# Nanobody substitutions at a ferredoxin interface

Target, ferredoxin: MTHFVTDKCIKCKYTDCVEVCPVDCFYEGKNMLVINPDECIDCGVCIPECPVDAIVTDDSTKDIQDLGDELLTSEQKTFRLFYNINAEYSKKWPQITAKKQPLDTAEEYKEKKDKSIHFNENVEQSNADDY

Starting nanobody, numbered sequentially along the chain: QVQLQESGGGSVQAGGSLRLSCVASGSIFNISSMDWYRQAPGKQRELVAGILGESITEYGDFVKGRFTISRDNAKNTVYLQMDSLKPEDTAVYYCAAVVHDDDDDAEYYWGHGTQVTVSS

Predicted starting complex, target first:
């Protein structure tokens, strides 16, 4: 059992959830956070802290992992996608242990739907990555 | 400033296989995903398969395990292995890439498309 961060976090990154996590299982990409499923203790305290309701349990995702895409709703496909994104990128992205300012785009993107296209696998920009 | 070039299309009998390739060039370091879409005459363009990062994949409902998307280690080439082809798969297949600019705004870049024709 674990939690994961959905596309609702993309281009918002409010980070309120980071402050309440007792095991520091959040990892930071350029425009969203992810949860490491191996580190999460399934306490759920982060869910109500997110202003955009981006954090969900994996309960609804377990039953659909092995189903063919034709059997899934659009929302289920998004949840499966982001469950897998959290599992992969929490092993690649740097840990975040303290709340930060939301992204400059947060207010613009907080109400937008279907933000998966904006997923960015990269971390905060560095000069080495630009070359 | 990303350019996409598809190859591998053609004609095949039902039940046959084709392998499509798409090579990205230009400012490829900001590509976050590469996808295959298709469009038959008079129909809307629809997702066939997408690959995000190294191995996270998604398929259109109609694929039902018949197609496989993959990406090379350099992340600038994607492949679509198409097996058990049906006449309904006849369409122009487009490669698409999602590219982020300096402001982290994502845009689609599209290839010119490659025709796939499946005869009964």
């Amino acid at each position: 059992m674990t939690h994961f961060v959905t596309d609702k976090c993309i281009k918002c990154k409010y980070t309120d959830c980071v402050e309440v996590c007792p095991v520091d299982c959040f990892y930071e990409g350029k425009n969203m956070l992810v949860i490491n499923p191996d580190e999460c203790i399934d306490c759920g305290v982060c869910i109500p802290e997110c202003p955009v309701d981006a954090i969900v349990t994996d309960d609804s995702t377990k039953d659909i992992q092995d189903l063919g895409d034709e059997l899934l709703t659009s929302e289920q496909k998004t949840f499966r996608l982001f469950y897998n994104i959290n599992a992969e990128y929490s092993k690649k992205w740097p840990q975040i242990t303290a709340k930060k300012q939301p992204l400059d785009t947060a207010e613009e993107y907080k109400e937008k739907k279907d933000k998966s296209i904006h997923f960015n696998e990269n971390v905060e920009q560095s000069n080495a990555d630009d070359y | 400033q990303v350019q996409l070039q598809e190859s591998g299309g053609g004609s095949v009998q039902a039940g046959g296989s084709l392998r499509l390739s798409c090579v990205a060039s230009g400012s490829i370091f900001n590509i976050s995903s590469m996808d295959w879409y298709r469009q038959a005459p008079g129909k809307q363009r629809e997702l066939v398969a997408g690959i995000l990062g190294e191995s996270i994949t998604e398929y259109g409902d109609f694929v039902k395990g018949r197609f496989t998307i993959s990406r090379d280690n350099a992340k600038n080439t994607v492949y679509l292995q198409m097996d058990s082809l049906k006449p309904e798969d006849t369409a122009v297949y487009y490669c698409a890439a999602v590219v982020h600019d300096d402001d982290d705004d994502a845009e689609y870049y599209w290839g010119h498309g490659t025709q796939v024709t499946v005869s009964s």

All structures and outcomes here came from computational prediction, not from laboratory measurement.

## The loops facing the target's Phe119 and Lys11

Round 1 tried Ser32Leu/Gly53Ser, which was predicted to be severely damaging. In CDR1, Ser32 had hydrogen-bonded to the backbone of the target's Phe119, while Gly53 in CDR2 grazed target Tyr89 and Glu121. Leucine has no hydroxyl for that bond, and serine may have crowded the glycine's space. The variant could not be placed reliably on the target.

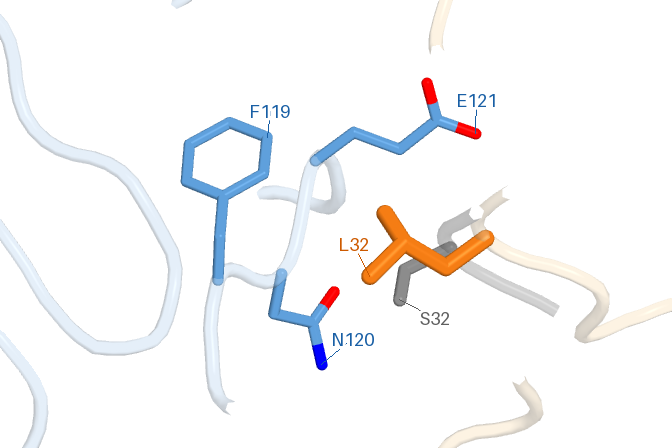
Ser32Leu near target Phe119, Asn120 and Glu121, with the old side chain gray, the new one orange and target residues blue. Only one of the repeated predictions is pictured each time, with dashes for its possible hydrogen bonds; the text counts only contacts that most of the models share.

In round 2, His100Leu/Asp105Pro in CDR3 was predicted to be highly damaging. His100 had rested against the target's His118 and Asn120 and hydrogen-bonded to its Phe119 backbone, and Asp105 had formed a salt bridge with target Lys11. No credible complex emerged, perhaps because the ring and the charge were both gone.

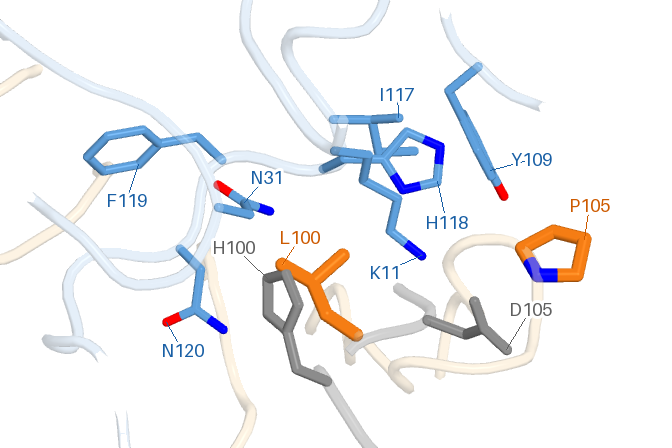
His100Leu/Asp105Pro with target Lys11 and Ile117 through Asn120.

Tyr59Asn/His100Asp, in round 3, was also predicted to be very damaging, leaving the binding mode uncertain. Tyr59 in CDR2 had leaned on the target's Asp69 and bonded to it through the binder's backbone. Asparagine could in principle keep that bond, whereas aspartate at 100 replaced a ring with a small charged group that may fit poorly beside target His118.

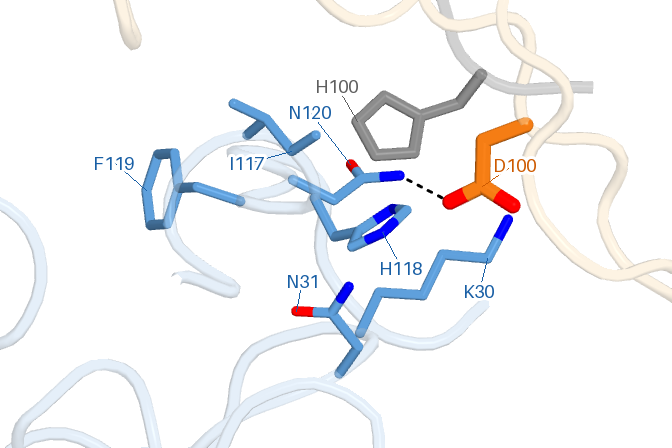
His100Asp beside target Ile117 through Asn120.

Round 4 brought Ser55Ala/Asp105Pro and a strongly damaging prediction. Ser55 in CDR2 had only brushed the target's Glu88, so losing the Lys11 salt bridge, or stiffening CDR3 with proline, seemed the likelier cause. Without a dependable model of the complex, this remained an inference.

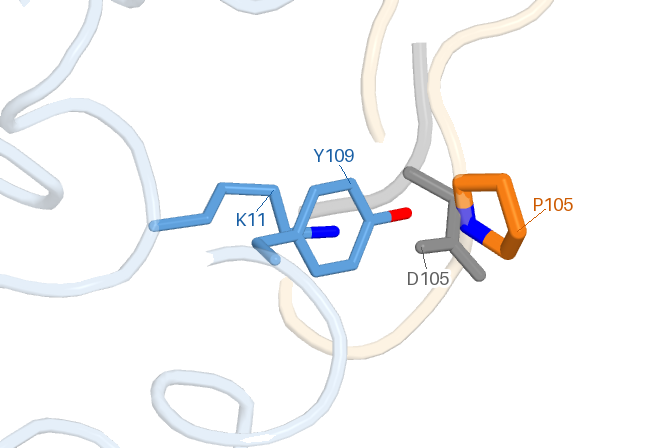
Asp105Pro near target Lys11 and Tyr109, with the variant laid onto the earlier design's pose.

## CDR2 and the helix carrying the target's Ile85

For round 5, Leu52Phe/Ser55Gln/Tyr59Gly/Asp103Glu was predicted to be severely damaging. Leu52 in CDR2 had nestled against the target's hydrophobic Ile85 and Phe119, where phenylalanine may have been too bulky. Glycine removed the binder's Tyr59 ring from target Asp69, while Ser55 and CDR3's Asp103 had been peripheral. No convincing arrangement was found to separate these effects.

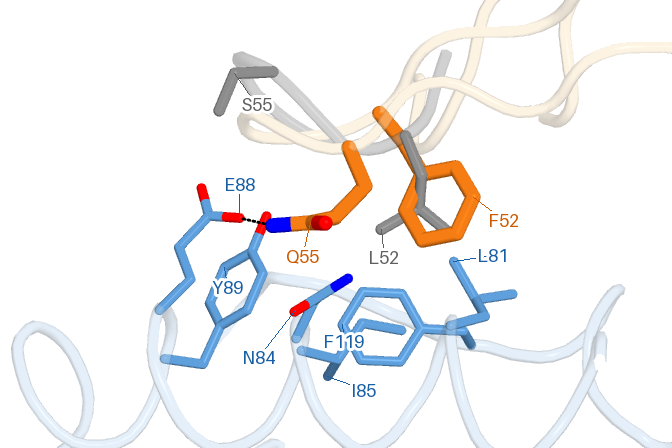
Leu52Phe/Ser55Gln among target Leu81, Ile85, Glu88 and Phe119.

A heavily damaging result was predicted for round 6, Leu52Gly/Gly53Ser/Val98Ser/Asp103Gln. It stripped away hydrophobic side chains that had met the target: Leu52 at Ile85 and Phe119, and CDR3's Val98 at Ile117. The binder also lost Gly53 and an acid near target Lys11, and no longer docked reliably. The starting nanobody remained the running best.

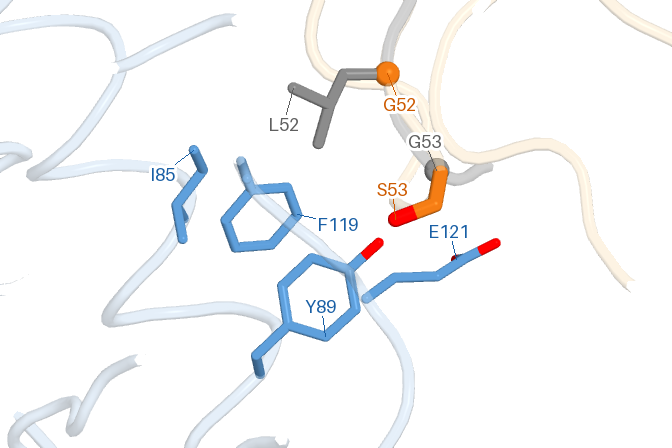
Leu52Gly/Gly53Ser near target Ile85, Tyr89, Phe119 and Glu121, with the variant laid onto the earlier design's pose.

## The rim around the target's Glu121

Round 7 tried Asn30Phe/Glu54Pro, which was predicted to be advantageous and became the running best. Asn30 in CDR1 had made no stable contact, whereas phenylalanine lay across the target's Asn120, Glu121 and Asn122. Flat rings can pack well even against polar loops. In CDR2, proline gave up Glu54's salt bridge to target Lys92 but removed a negative charge from beside target Glu88, which now hydrogen-bonded to the binder's Ser55. Either substitution might have outweighed the contacts lost with target Asp69, Glu70 and Lys77.

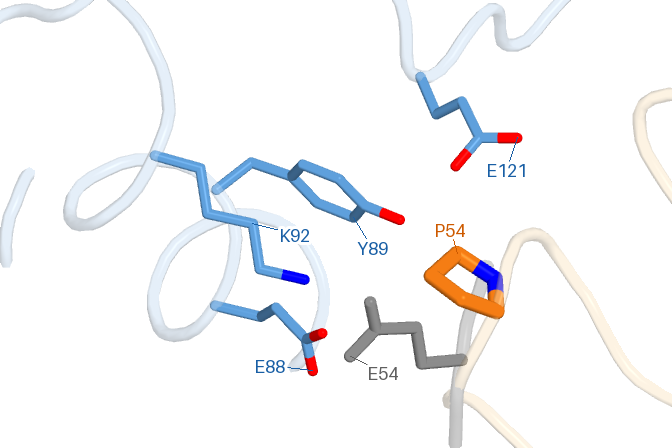
Glu54Pro beside target Glu88, Tyr89, Lys92 and Glu121.

Phe30Trp/Leu52Val/Gly53Asn/Tyr108Glu followed in round 8 and was predicted to be very damaging. Tryptophan enlarged the ring facing the target's Glu121 loop, valine shortened the reach toward its Ile85 and Phe119, and asparagine added bulk at the binder's Gly53. In CDR3, glutamate replaced a ring that had covered target Ile117. Any of these could explain why no trustworthy complex formed.

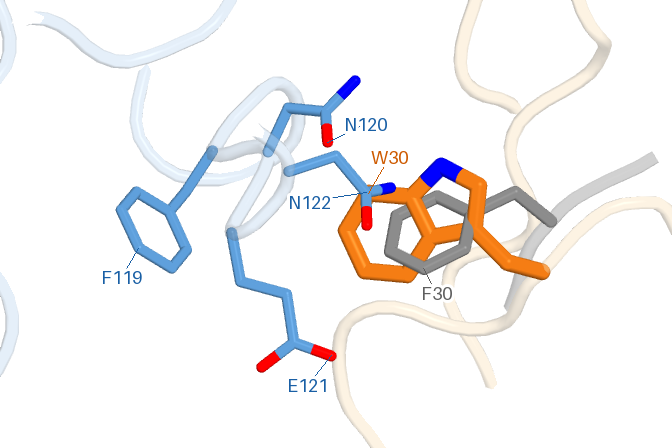
Phe30Trp beside target Phe119 through Asn122.

In round 9, the prediction for Phe29Leu/Leu52Ile/Ser55Tyr/Asp104Gly was severely damaging. Phe29 in CDR1 had no lasting target contact, but Leu52 lay in the hydrophobic patch and Ser55 bonded to target Glu88. Asp104 in CDR3 had touched the target's Lys30 and hydrogen-bonded to its Lys11, Asn31 and Asn120. Disturbing both loops together may have been why the placement became uncertain.

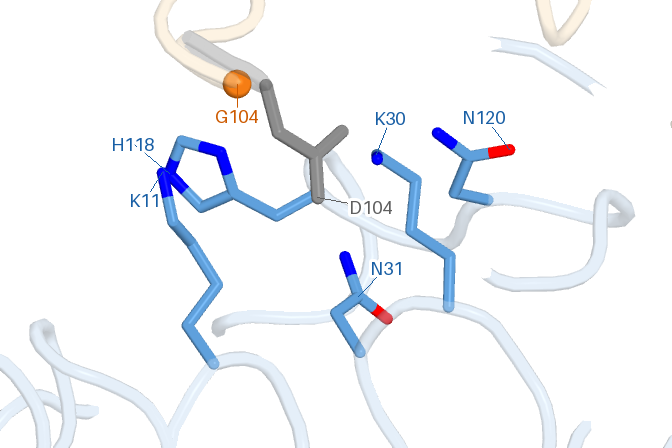
Asp104Gly near target Lys11, Lys30, Asn31 and Asn120, with the variant laid onto the earlier design's pose.

Round 10, Gly53His/Ala106Ile, was predicted to be highly damaging. Ala106 in CDR3 had sat against the target's Ile117 and His118, bonding to the latter through the binder's backbone. Both substitutions enlarged very small residues near the target, so crowding was a plausible cause, though no reliable structure showed it.

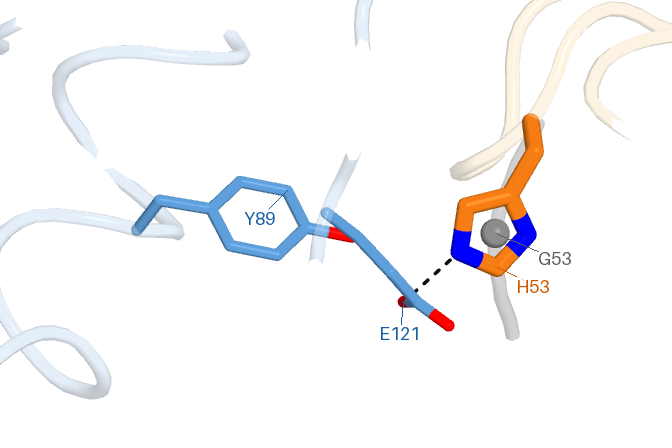
Gly53His near target Tyr89 and Glu121.

The CDR1 pair Phe29Tyr/Phe30Ile of round 11 was predicted to be strongly damaging. Tyr29 just reached the target's Asn122, and Ile30 kept only Glu121 of the stretch that phenylalanine had covered. Hydrophobicity alone apparently did not replace a broad ring, although Tyr29 may have contributed.

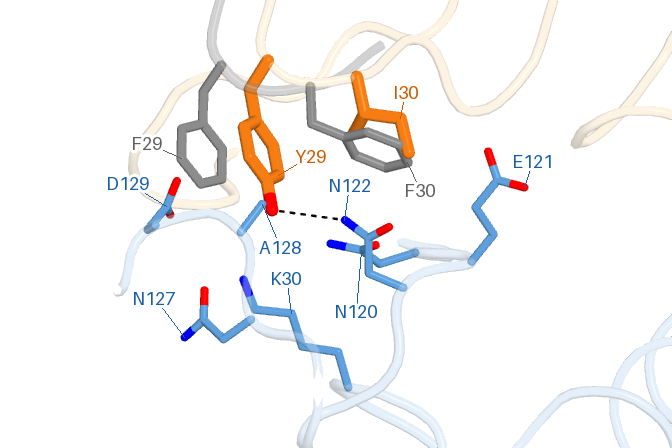
Phe29Tyr/Phe30Ile near target Asn120, Glu121 and Asn122.

Phe30Thr/Glu107Trp was predicted to be very damaging in round 12. Threonine hydrogen-bonded to the target's Asn122 but lost the ring's packing. In CDR3, Glu107 had skimmed target Ile117, and tryptophan found no steady partner. The new bond seemingly could not make up for the lost surface, and the round 7 design stayed the running best.

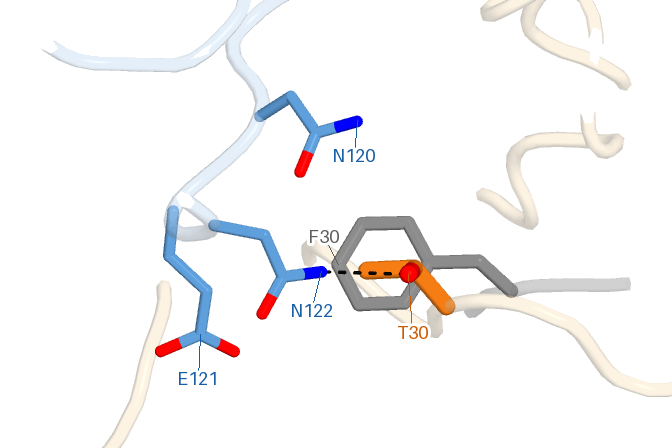
Phe30Thr beside target Asn120, Glu121 and Asn122.

## The faces toward the target's His118 and Asp69

Round 13 tested His100Tyr/Ala106Gln, predicted to be severely damaging. Both binder positions had pressed against the target's His118, and both substitutions added bulk there. The complex could not be modelled with confidence, possibly because CDR3 no longer fitted closely.

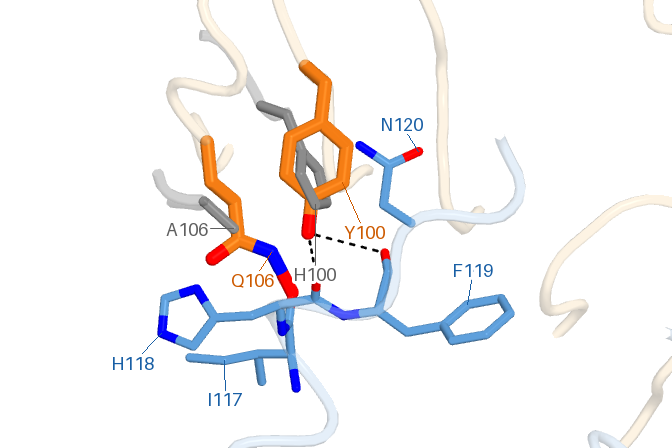
His100Tyr/Ala106Gln beside target Ile117 through Asn120.

Round 14 tested His100Phe/Ala106Gly, predicted to be advantageous. Phenylalanine lost histidine's hydrogen bond but lay against the target's His118, Phe119 and Asn120. Glycine gave up alanine's packing and kept the backbone bond to target His118, perhaps making room for the ring. Elsewhere, the binder's Asp104 lost its contacts with target Lys30, Asn31 and Asn120, and its Asp61 met target Gly68. The binder's Glu58 gained a salt bridge to target Arg80 but also came close to the like-charged Asp69. Both substitutions entered the running best.

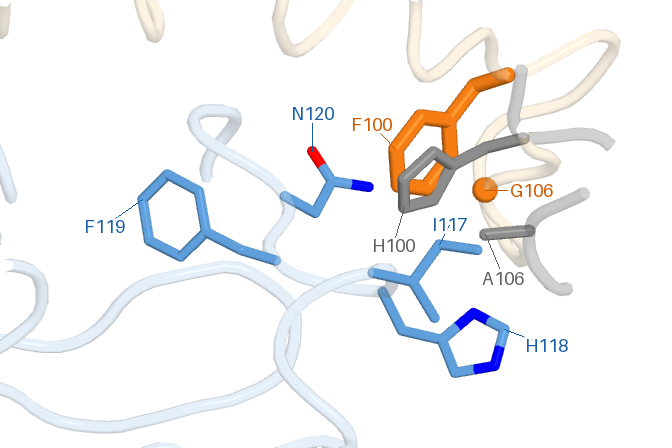
His100Phe/Ala106Gly beside target Ile117 through Asn120.

In round 15, Glu58Ser/Tyr59Thr/Val98Ile/Tyr108Arg was predicted to be advantageous. Serine in CDR2 surrendered the salt bridge to target Arg80 but removed the charge beside target Asp69. Thr59 formed a backbone-to-backbone hydrogen bond with that aspartate, which Tyr59 had by then only grazed. In the framework, Leu47 settled against target Asp69, and Asp61 exchanged its bond to that residue for contacts with target Glu70 and Leu71. Ile98 still met target Ile117, which position 108 touched lightly before and after. A closer approach to the acidic patch may explain the gain, but no substitution was isolated. All were carried forward.

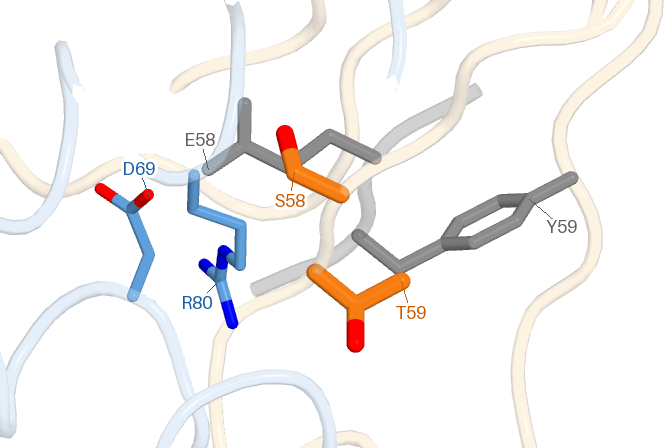
Glu58Ser/Tyr59Thr near target Asp69 and Arg80.

Leu52Ile/Pro54Ala, in round 16, was predicted to be damaging. Isoleucine kept the target's Leu81 and Phe119 but lost Ile85, suggesting that the side chain's branching mattered. Alanine lost proline's light contacts with target Glu88, Tyr89, Lys92 and Glu121, and the binder's Phe30 also left Glu121. Contacts gained by the binder's Ser32 and Phe62 apparently did not compensate.

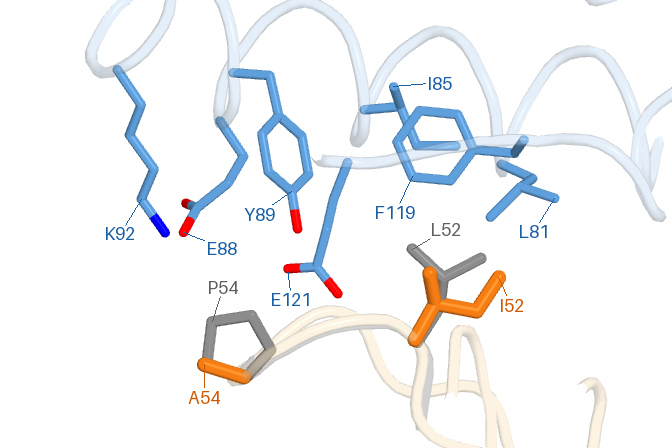
Leu52Ile/Pro54Ala among target Leu81, Ile85, Tyr89 and Phe119.

For Phe100Tyr/Gly106Val in round 17, the prediction was severely damaging. Tyrosine hydrogen-bonded to the backbone of the target's His118 and Phe119 but kept ring packing only with Asn120. Valine lost the backbone bond to target His118. The binder's Asp103 lost its salt bridge to target Lys30, which passed to Asp104, and its backbone bond to target Asn120. The added bulk probably displaced CDR3.

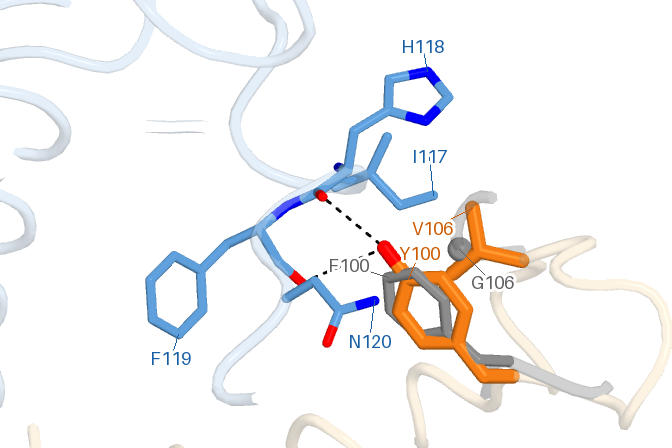
Phe100Tyr/Gly106Val beside target Ile117 through Asn120.

## What ferredoxin wants from a binder

The best design overall came from round 15 and carried Asn30Phe/Glu54Pro/Glu58Ser/Tyr59Thr/Val98Ile/His100Phe/Ala106Gly/Tyr108Arg. It was predicted to be far better than the start, with a confidently modelled interface.

Its sequence: QVQLQESGGGSVQAGGSLRLSCVASGSIFFISSMDWYRQAPGKQRELVAGILGPSITSTGDFVKGRFTISRDNAKNTVYLQMDSLKPEDTAVYYCAAIVFDDDDDGERYWGHGTQVTVSS

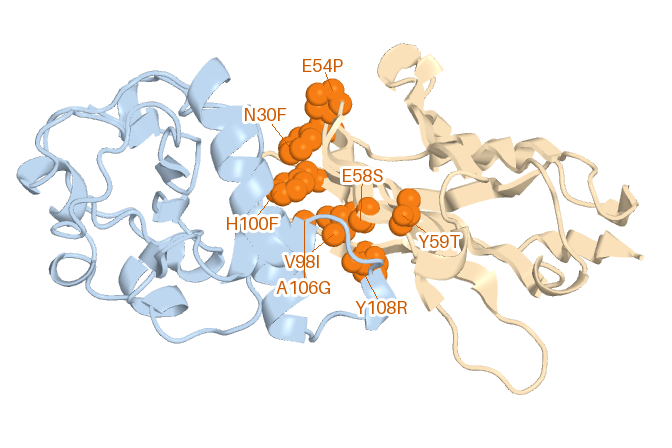
The whole final complex, with the target pale blue, the binder pale orange and side chains that differ from the start as orange spheres.

Substitutions always came in groups, so the preferences at single positions are inferences. The predictions favored phenylalanine at binder positions 30 and 100, covering the target's His118 through Glu121. They also favored aliphatic side chains on the hydrophobic surfaces: Leu52 against target Leu81, Ile85 and Phe119, Ile56 against its Ile85 helix, and Ile98 against its Ile117.

Near the target's acids, the predictions favored small or compact neutral residues: Pro54 and Ser55 by Glu88, and Ser58 and Thr59 by Asp69, supported by the framework's Leu47 and Asp61. Negative charge suited the CDR3 tip, where Asp103 and Asp105 paired with target Lys30 and Lys11, and Asp104 bonded to Lys11 through its backbone.

The predictions disfavored variants with any side chain at binder position 53, anything larger than alanine at 106, proline at 105, or a replacement for Leu52. They also disfavored those that traded the packing of Phe30 or Phe100 for hydrogen bonds.